Scientist: How does a binder cover an exposed hydrophobic patch while also suiting the polar groups around it? That is the problem on this Alba-like domain-containing DNA/RNA-binding protein from Nitrososphaerota, where helices display methionine, leucine and isoleucine beside asparagines and a lysine-bearing loop. The binder is a nanobody.

The target sequence is MDYIKMQESTNKFNETPFLVNNEPVMITALEVLSILGNTDEISIKGKGETCPNTVAVANIITENILKGKSKTGKIIVDSDITDDGYMISTIEIIIKKIN

The starting nanobody is QVQLQESGGGLVQAGGSLRLSCAASGRTFSILLMGWYRQAPGKEREFVATILRDGGTYYADSVKGRFTISRDNAKNTVYLQMNSLKPEDTAVYYCAAFTYEDDDGRPSPHYFRIYWGQGTQVTVSS

Backbone model:
Amino acid sequence: MDYIKMQESTNKFNETPFLVNNEPVMITALEVLSILGNTDEISIKGKGETCPNTVAVANIITENILKGKSKTGKIIVDSDITDDGYMISTIEIIIKKIN
Amino acid sequence: QVQLQESGGGLVQAGGSLRLSCAASGRTFSILLMGWYRQAPGKEREFVATILRDGGTYYADSVKGRFTISRDNAKNTVYLQMNSLKPEDTAVYYCAAFTYEDDDGRPSPHYFRIYWGQGTQVTVSS
Repeated sequence: MDYIKMQESTNKFNETPFLVNNEPVMITALEVLSILGNTDEISIKGKGETCPNTVAVANIITENILKGKSKTGKIIVDSDITDDGYMISTIEIIIKKIN
Repeated sequence: QVQLQESGGGLVQAGGSLRLSCAASGRTFSILLMGWYRQAPGKEREFVATILRDGGTYYADSVKGRFTISRDNAKNTVYLQMNSLKPEDTAVYYCAAFTYEDDDGRPSPHYFRIYWGQGTQVTVSS
């Protein structure tokens, strides 16, 4: 795995999305907001059990905290292969600052 | 529960200044973020400003450069300094607190709560 892709893409290029975990969604939303303060957009991605969390984080930001100042962009529904060979559903949501 | 009390609203002439305060009480340890929103008659409530735990701030474009959000962590209070006020700023201003809790006291990946104050009227005359 390319080191540069994992570390440098959290800013403008979005080649490595922010991976949403099992933490409470409001905590995750604060982390995303902190990153979004330094960039025009961020990609957030959930896998399997964290897909609902990913949707919730995007909604908290765009419909609540920064309503009118942010929006969802492209939404990608897909699948991935886990390290032990299982296919797992994914969702990736781009959050953009506006105005 | 969290209770929010806004103060500092009033009538001011265009070009003037006001400072709003919002004091939080109750279970304030659960507050992760506080911000200001406003609602003019016949319009939806809109974002004005928010301040993050790390001190980062966001402003609606219509107020950027004129309004400043700040906080006093020791008092669980946020402030909105409003300068160069315009008639278009006339609205009820609401404080909001976004918390880390759910209704049954357990953290949930899908739960958060928003607490709102009663609002304070700001009226800017020409």

Colleague: Every verdict on binding comes from rating a modelled interface, so outcomes and structures alike are computed, not measured. Numbering is sequential along each chain and follows no antibody scheme. Each mutant is compared with the template, meaning the best design so far.

Scientist: What does tyrosine 100 to aspartate do, in CDR3?

Colleague: Predicted affinity increases, and this mutant becomes the template. The tyrosine lies against target Pro24 and Ile27, whereas the shorter aspartate rests on target Met26. It forms no salt bridge, so the contacts leave the gain largely unexplained. Perhaps this spot is exposed enough to suit a small, well-hydrated side chain.

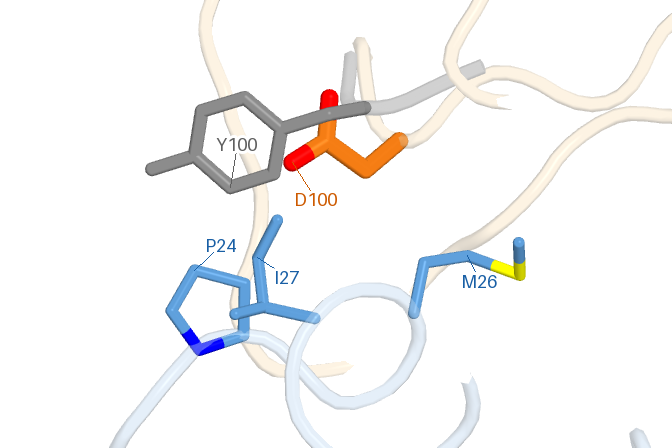
Tyrosine 100 to aspartate, with the old side chain gray, the new one orange, and target Pro24, Met26 and Ile27 blue. Throughout, dashed lines are the polar contacts of just the one model drawn; the discussion ignores those that don't recur across predictions.

Scientist: And phenylalanine 98 to glutamate, in the same loop?

Colleague: That is predicted to destabilize the complex severely, so the template stands. The ring touches target Met26, Asn64 and Ile65, but glutamate keeps only Met26. The pose shifts, and although some new contacts form, binder Leu32 leaves target Met26 and Ile27. Stripping water from a carboxylate in such nonpolar surroundings is probably costly.

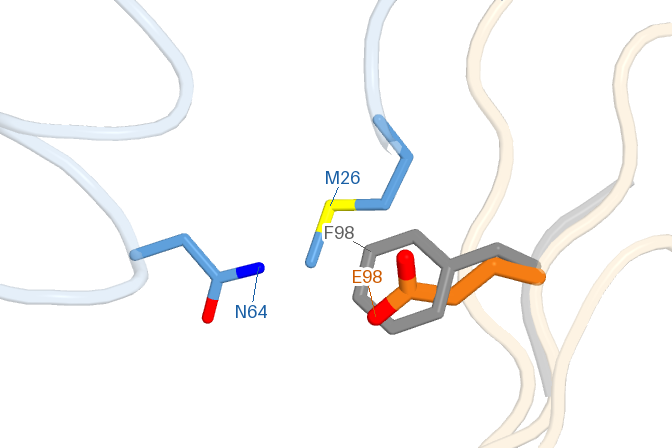
Phenylalanine 98 to glutamate near target Met26 and Asn64, with the old binder laid onto the new pose.

Scientist: What about phenylalanine 98 to leucine?

Colleague: Predicted affinity decreases sharply, and Phe98 stays. The mutant cannot be placed reliably on the target, so there are no new contacts to interpret. Hydrophobic character alone is evidently not enough to replace the ring.

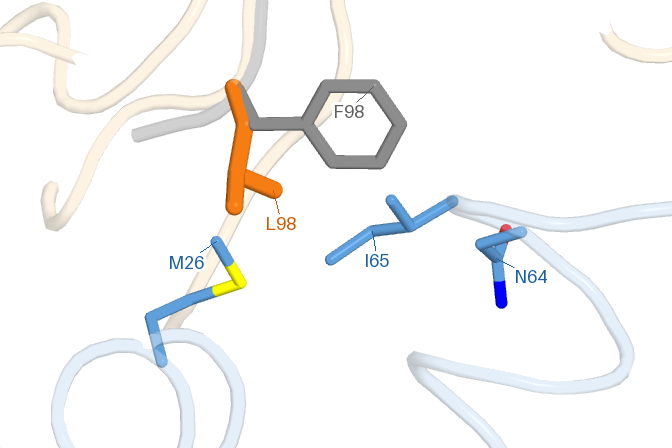
Phenylalanine 98 to leucine, laid onto the earlier design's pose beside target Met26, Asn64 and Ile65.

Scientist: In CDR1, how does leucine 32 to alanine fare?

Colleague: It is predicted to be highly damaging and is dropped. Leucine spans target Met26 and Ile27, while alanine reaches only Met26. Farther away, binder Glu46 loses its salt bridge to target Lys69, and binder Phe47 its backbone hydrogen bond to target Lys67. A methyl group may be too small to keep the nanobody seated on this patch.

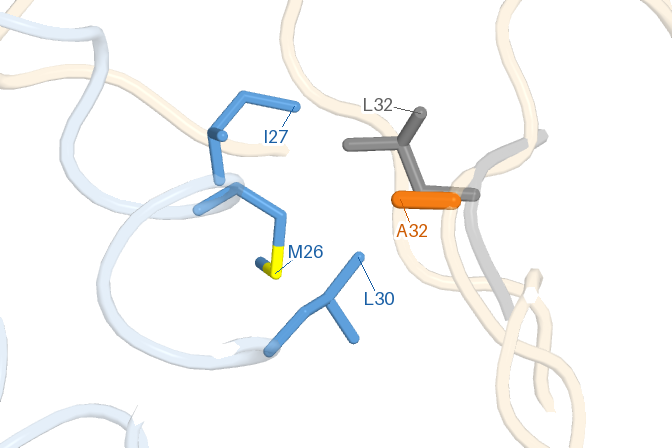
Leucine 32 to alanine, with target Met26, Ile27 and Leu30.

Scientist: What follows from threonine 99 to aspartate, in CDR3?

Colleague: The substitution is predicted to be neutral, and the template keeps threonine. That residue only grazes target Met26, and aspartate makes no lasting contact with the target, so there seems to be little to lose or gain.

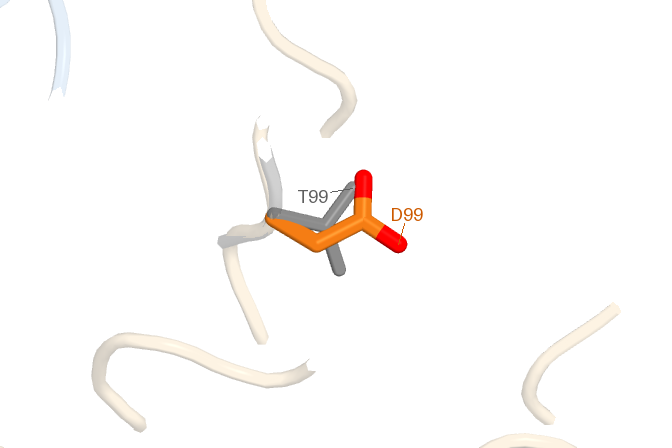
Threonine 99 to aspartate, with no target residue close enough to be drawn.

Scientist: Suppose the substitution is phenylalanine 98 to serine.

Colleague: It is predicted to be tolerated, without displacing the template. Serine gives up the ring's packing and merely brushes target Met26, but the nanobody shifts. Binder Leu32 moves onto target Pro24, binder Leu33 trades target Leu30 and Ile65 for Met26, and binder Tyr37 gains a hydrogen bond to target Asn64. A small, uncharged residue may permit a compensating arrangement that glutamate and leucine do not.

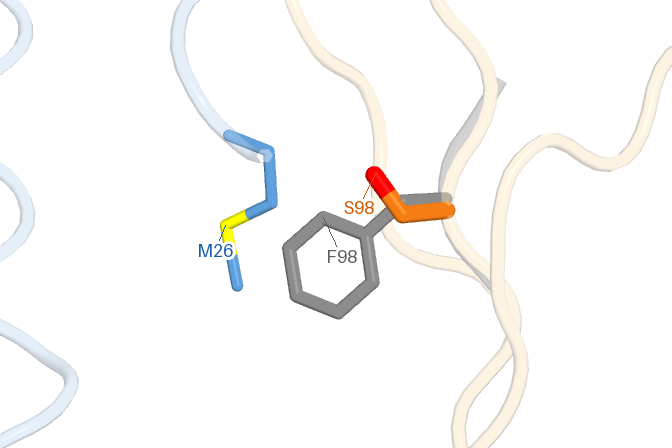
Phenylalanine 98 to serine beside target Met26, with the old binder laid onto the new pose.

Scientist: And leucine 32 to phenylalanine?

Colleague: Predicted affinity is about the same, so Leu32 remains. The ring covers target Met26 and Ile27 and extends to Leu30. CDR2 gains contacts, including a hydrogen bond from binder Asp54 to target Ser34, while the framework loses hydrogen bonds and its salt bridge to target Lys69. These changes may cancel. Taken with alanine, this suggests that the position needs enough bulk to reach target Ile27.

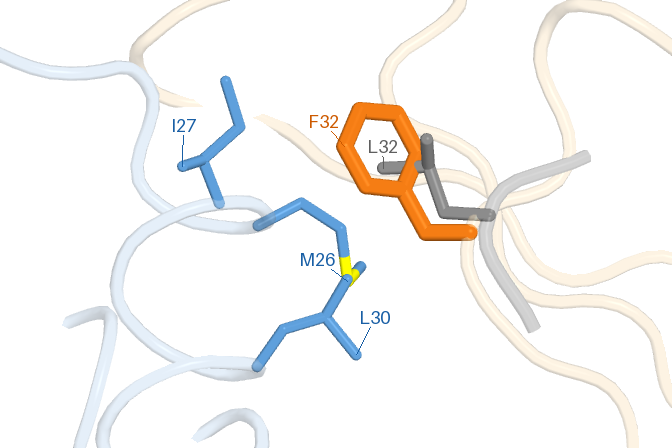
Leucine 32 to phenylalanine, alongside target Met26, Ile27 and Leu30.

Scientist: Toward the end of CDR3, what does isoleucine 114 to glutamate do?

Colleague: It is predicted to boost binding, and Glu114 joins Asp100 in the template. Isoleucine simply leans on target Asn64, whereas glutamate hydrogen-bonds to it. An amide is a natural donor for a carboxylate, which may outweigh the losses elsewhere: binder Phe98 releases target Met26 and Ile65, and binder Tyr37 loses a hydrogen bond to the backbone of target Asn64.

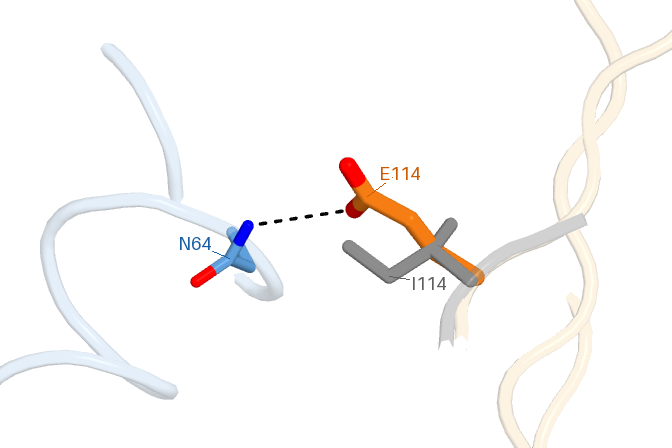
Isoleucine 114 to glutamate, next to target Asn64.

Scientist: How about proline 109 to tryptophan, also in CDR3?

Colleague: Predicted binding hardly changes, and proline is retained. The backbone hydrogen bond to target Val25 disappears, and the large indole only skims target Asn22 and Val25. Binder Phe98 regains target Ile65, possibly offsetting that loss.

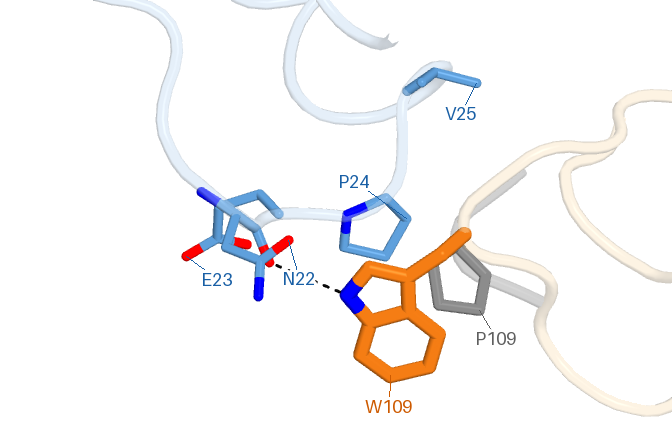
Proline 109 to tryptophan, with target Asn22, Glu23, Pro24 and Val25.

Scientist: What happens with glutamate 114 to tyrosine?

Colleague: That is predicted to be strongly deleterious, so glutamate stays. The hydrogen bond to target Asn64 gives way to a glancing contact. Tyrosine can form hydrogen bonds too, but its long, rigid side chain probably positions neither hydroxyl nor ring usefully here.

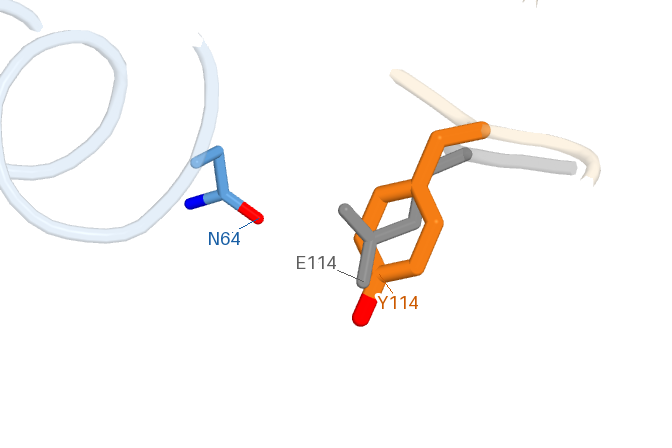
Glutamate 114 to tyrosine, beside target Asn64.

Scientist: And glutamate 114 to methionine?

Colleague: This one is predicted to be neutral, leaving the template as it is. Methionine settles against target Asn64 without the hydrogen bond, and binder Phe98 recovers target Ile65. A charge therefore seems dispensable. Glutamate and methionine share a flexible reach, which may fit better than branched isoleucine or bulky tyrosine.

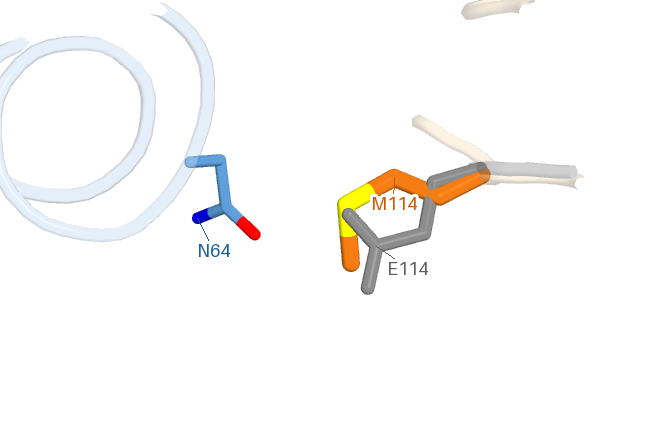
Glutamate 114 to methionine, shown with target Asn64.

Scientist: What is the effect of aspartate 100 to serine?

Colleague: It is predicted to diminish binding, and Asp100 is kept. Both side chains touch target Met26, and binder Phe98 even regains that residue, so the contacts do not explain the decline. Small size and polarity appear insufficient, and the negative charge itself may matter.

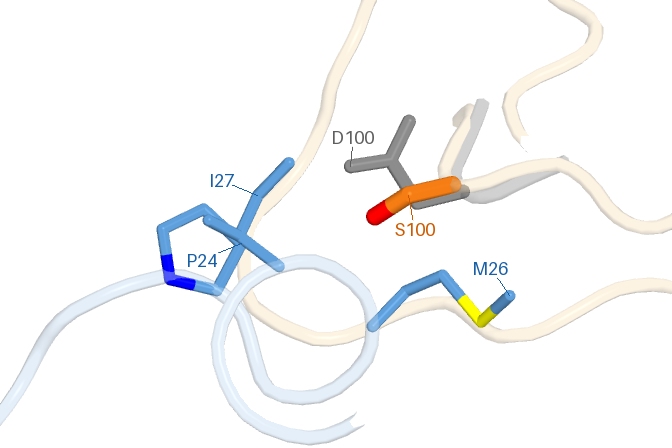
Aspartate 100 to serine, near target Pro24, Met26 and Ile27.

Scientist: In CDR2, what comes of leucine 52 to glutamate?

Colleague: It is predicted to be advantageous, and Glu52 is carried into the template. Either residue lies against target Leu30. Around it, binder Leu33 gains target Met26 and the target's own Leu33, and binder Phe98 returns to target Met26, while binder Tyr58 leaves target Gly37. Glutamate's methylenes may preserve the packing while its charge faces water, with the benefit perhaps coming from those adjustments.

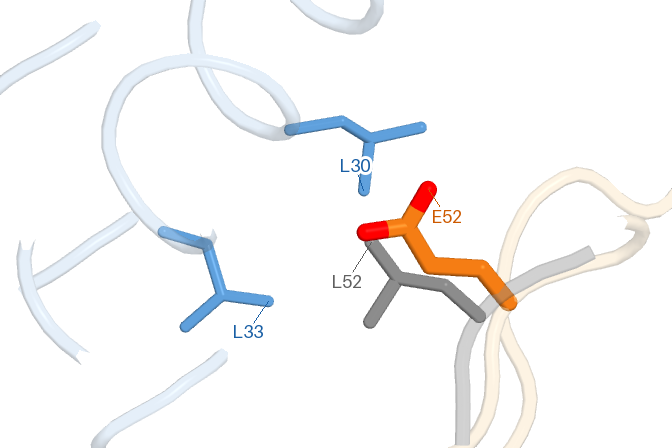
Leucine 52 to glutamate, with target Leu30 and Leu33.

Scientist: Staying in CDR2, what about tyrosine 58 to alanine?

Colleague: Predicted affinity holds roughly level, and the template is unchanged. Tyrosine rests on target Leu33 and Ser34, while alanine scarcely reaches the former. The ring's packing apparently contributes little overall.

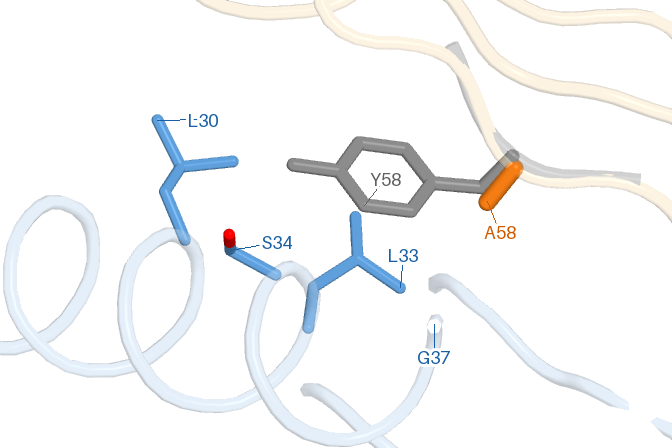
Tyrosine 58 to alanine, near target Leu30, Leu33, Ser34 and Gly37.

Scientist: How does aspartate 100 to phenylalanine compare?

Colleague: It is predicted to destabilize the complex and is set aside. The ring contacts target Pro24 instead of Met26. Binder Leu32 slips from target Met26 to Leu30, and binder His110 loses its hydrogen bond to target Asn53. As with the original tyrosine, an aromatic ring against Pro24 seems a poorer choice than aspartate.

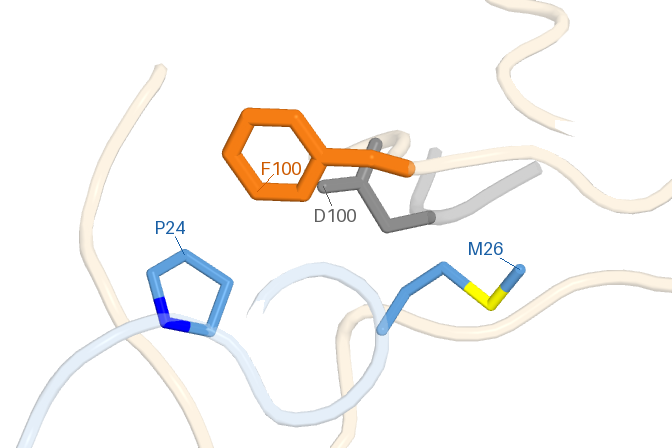
Aspartate 100 to phenylalanine, beside target Pro24 and Met26.

Scientist: And tyrosine 58 to phenylalanine?

Colleague: The substitution is predicted to be tolerated but no better, so tyrosine remains. Without its hydroxyl, the ring keeps target Leu33 and exchanges Ser34 for Leu36, Gly37, Leu66 and Lys97. However, the two chains' Leu33 residues part, and binder His110 loses its bond to target Asn53. Broader contact at one position need not improve the whole interface.

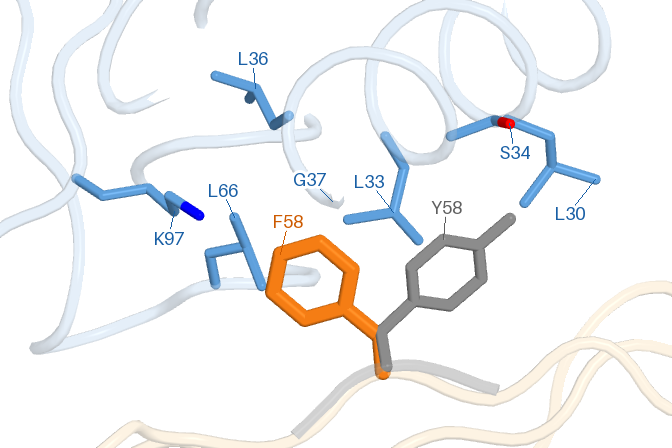
Tyrosine 58 to phenylalanine, among target residues including Leu33, Leu36, Gly37, Leu66 and Lys97.

Scientist: What does tyrosine 58 to aspartate do?

Colleague: Predicted affinity decreases steeply, and the mutant is not kept. Aspartate makes only faint contact with target Leu33, Gly37 and Leu66, and the bond from binder His110 to target Asn53 is lost. Yet alanine does without the ring, and phenylalanine without that bond. The likelier cause is a charge on a short side chain held near nonpolar surface.

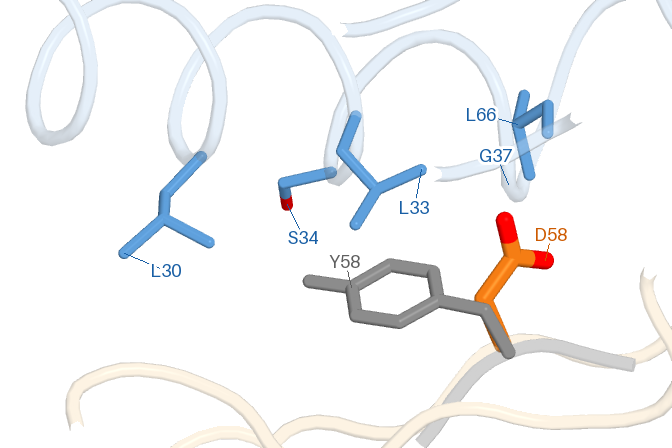
Tyrosine 58 to aspartate, with target Leu30, Leu33, Ser34, Gly37 and Leu66.

Scientist: Which design is best overall?

Colleague: The one combining tyrosine 100 to aspartate, isoleucine 114 to glutamate and leucine 52 to glutamate. Its predicted binding is far better than the starting nanobody's, and its interface is modelled with confidence.

Its sequence is QVQLQESGGGLVQAGGSLRLSCAASGRTFSILLMGWYRQAPGKEREFVATIERDGGTYYADSVKGRFTISRDNAKNTVYLQMNSLKPEDTAVYYCAAFTDEDDDGRPSPHYFREYWGQGTQVTVSS

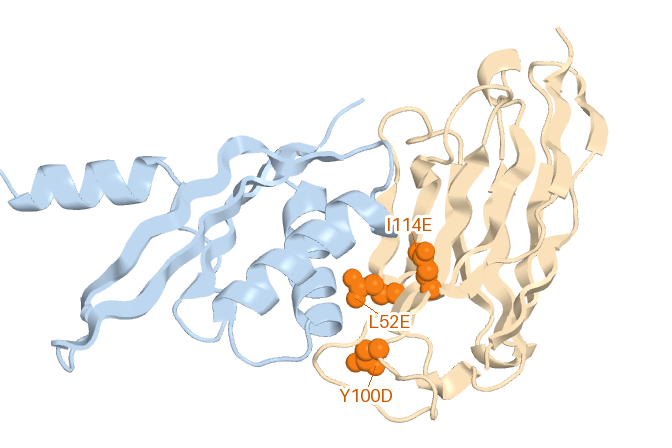
The whole final complex, with the target pale blue, the binder pale orange, and side chains that differ from the start as orange spheres.

Scientist: So what does this target want from a binder?

Colleague: The predictions favor a hydrophobic center, with binder Leu32, Leu33, Phe98 and Phe112 gathered around target Met26. Polar links surround it: binder Glu46 pairs with target Lys69, binder His110 and Glu114 bond to target Asn53 and Asn64 respectively, and binder Tyr37, Phe47 and Pro109 hydrogen-bond to the target's backbone.

Among the binder positions varied, they favor a sizeable hydrophobic residue at 32, glutamate at 52, aspartate at 100, and flexible glutamate or methionine at 114. Phenylalanine suits 98, though serine is tolerated in a shifted pose. Positions 99 and 109 show some latitude, and 58 accepts tyrosine, phenylalanine or alanine.

They disfavor alanine at 32, leucine or glutamate at 98, serine or an aromatic ring at 100, tyrosine at 114 and aspartate at 58. Acidic side chains are thus predicted to help only in particular places, plausibly where the charge can stay hydrated or find a hydrogen-bond donor.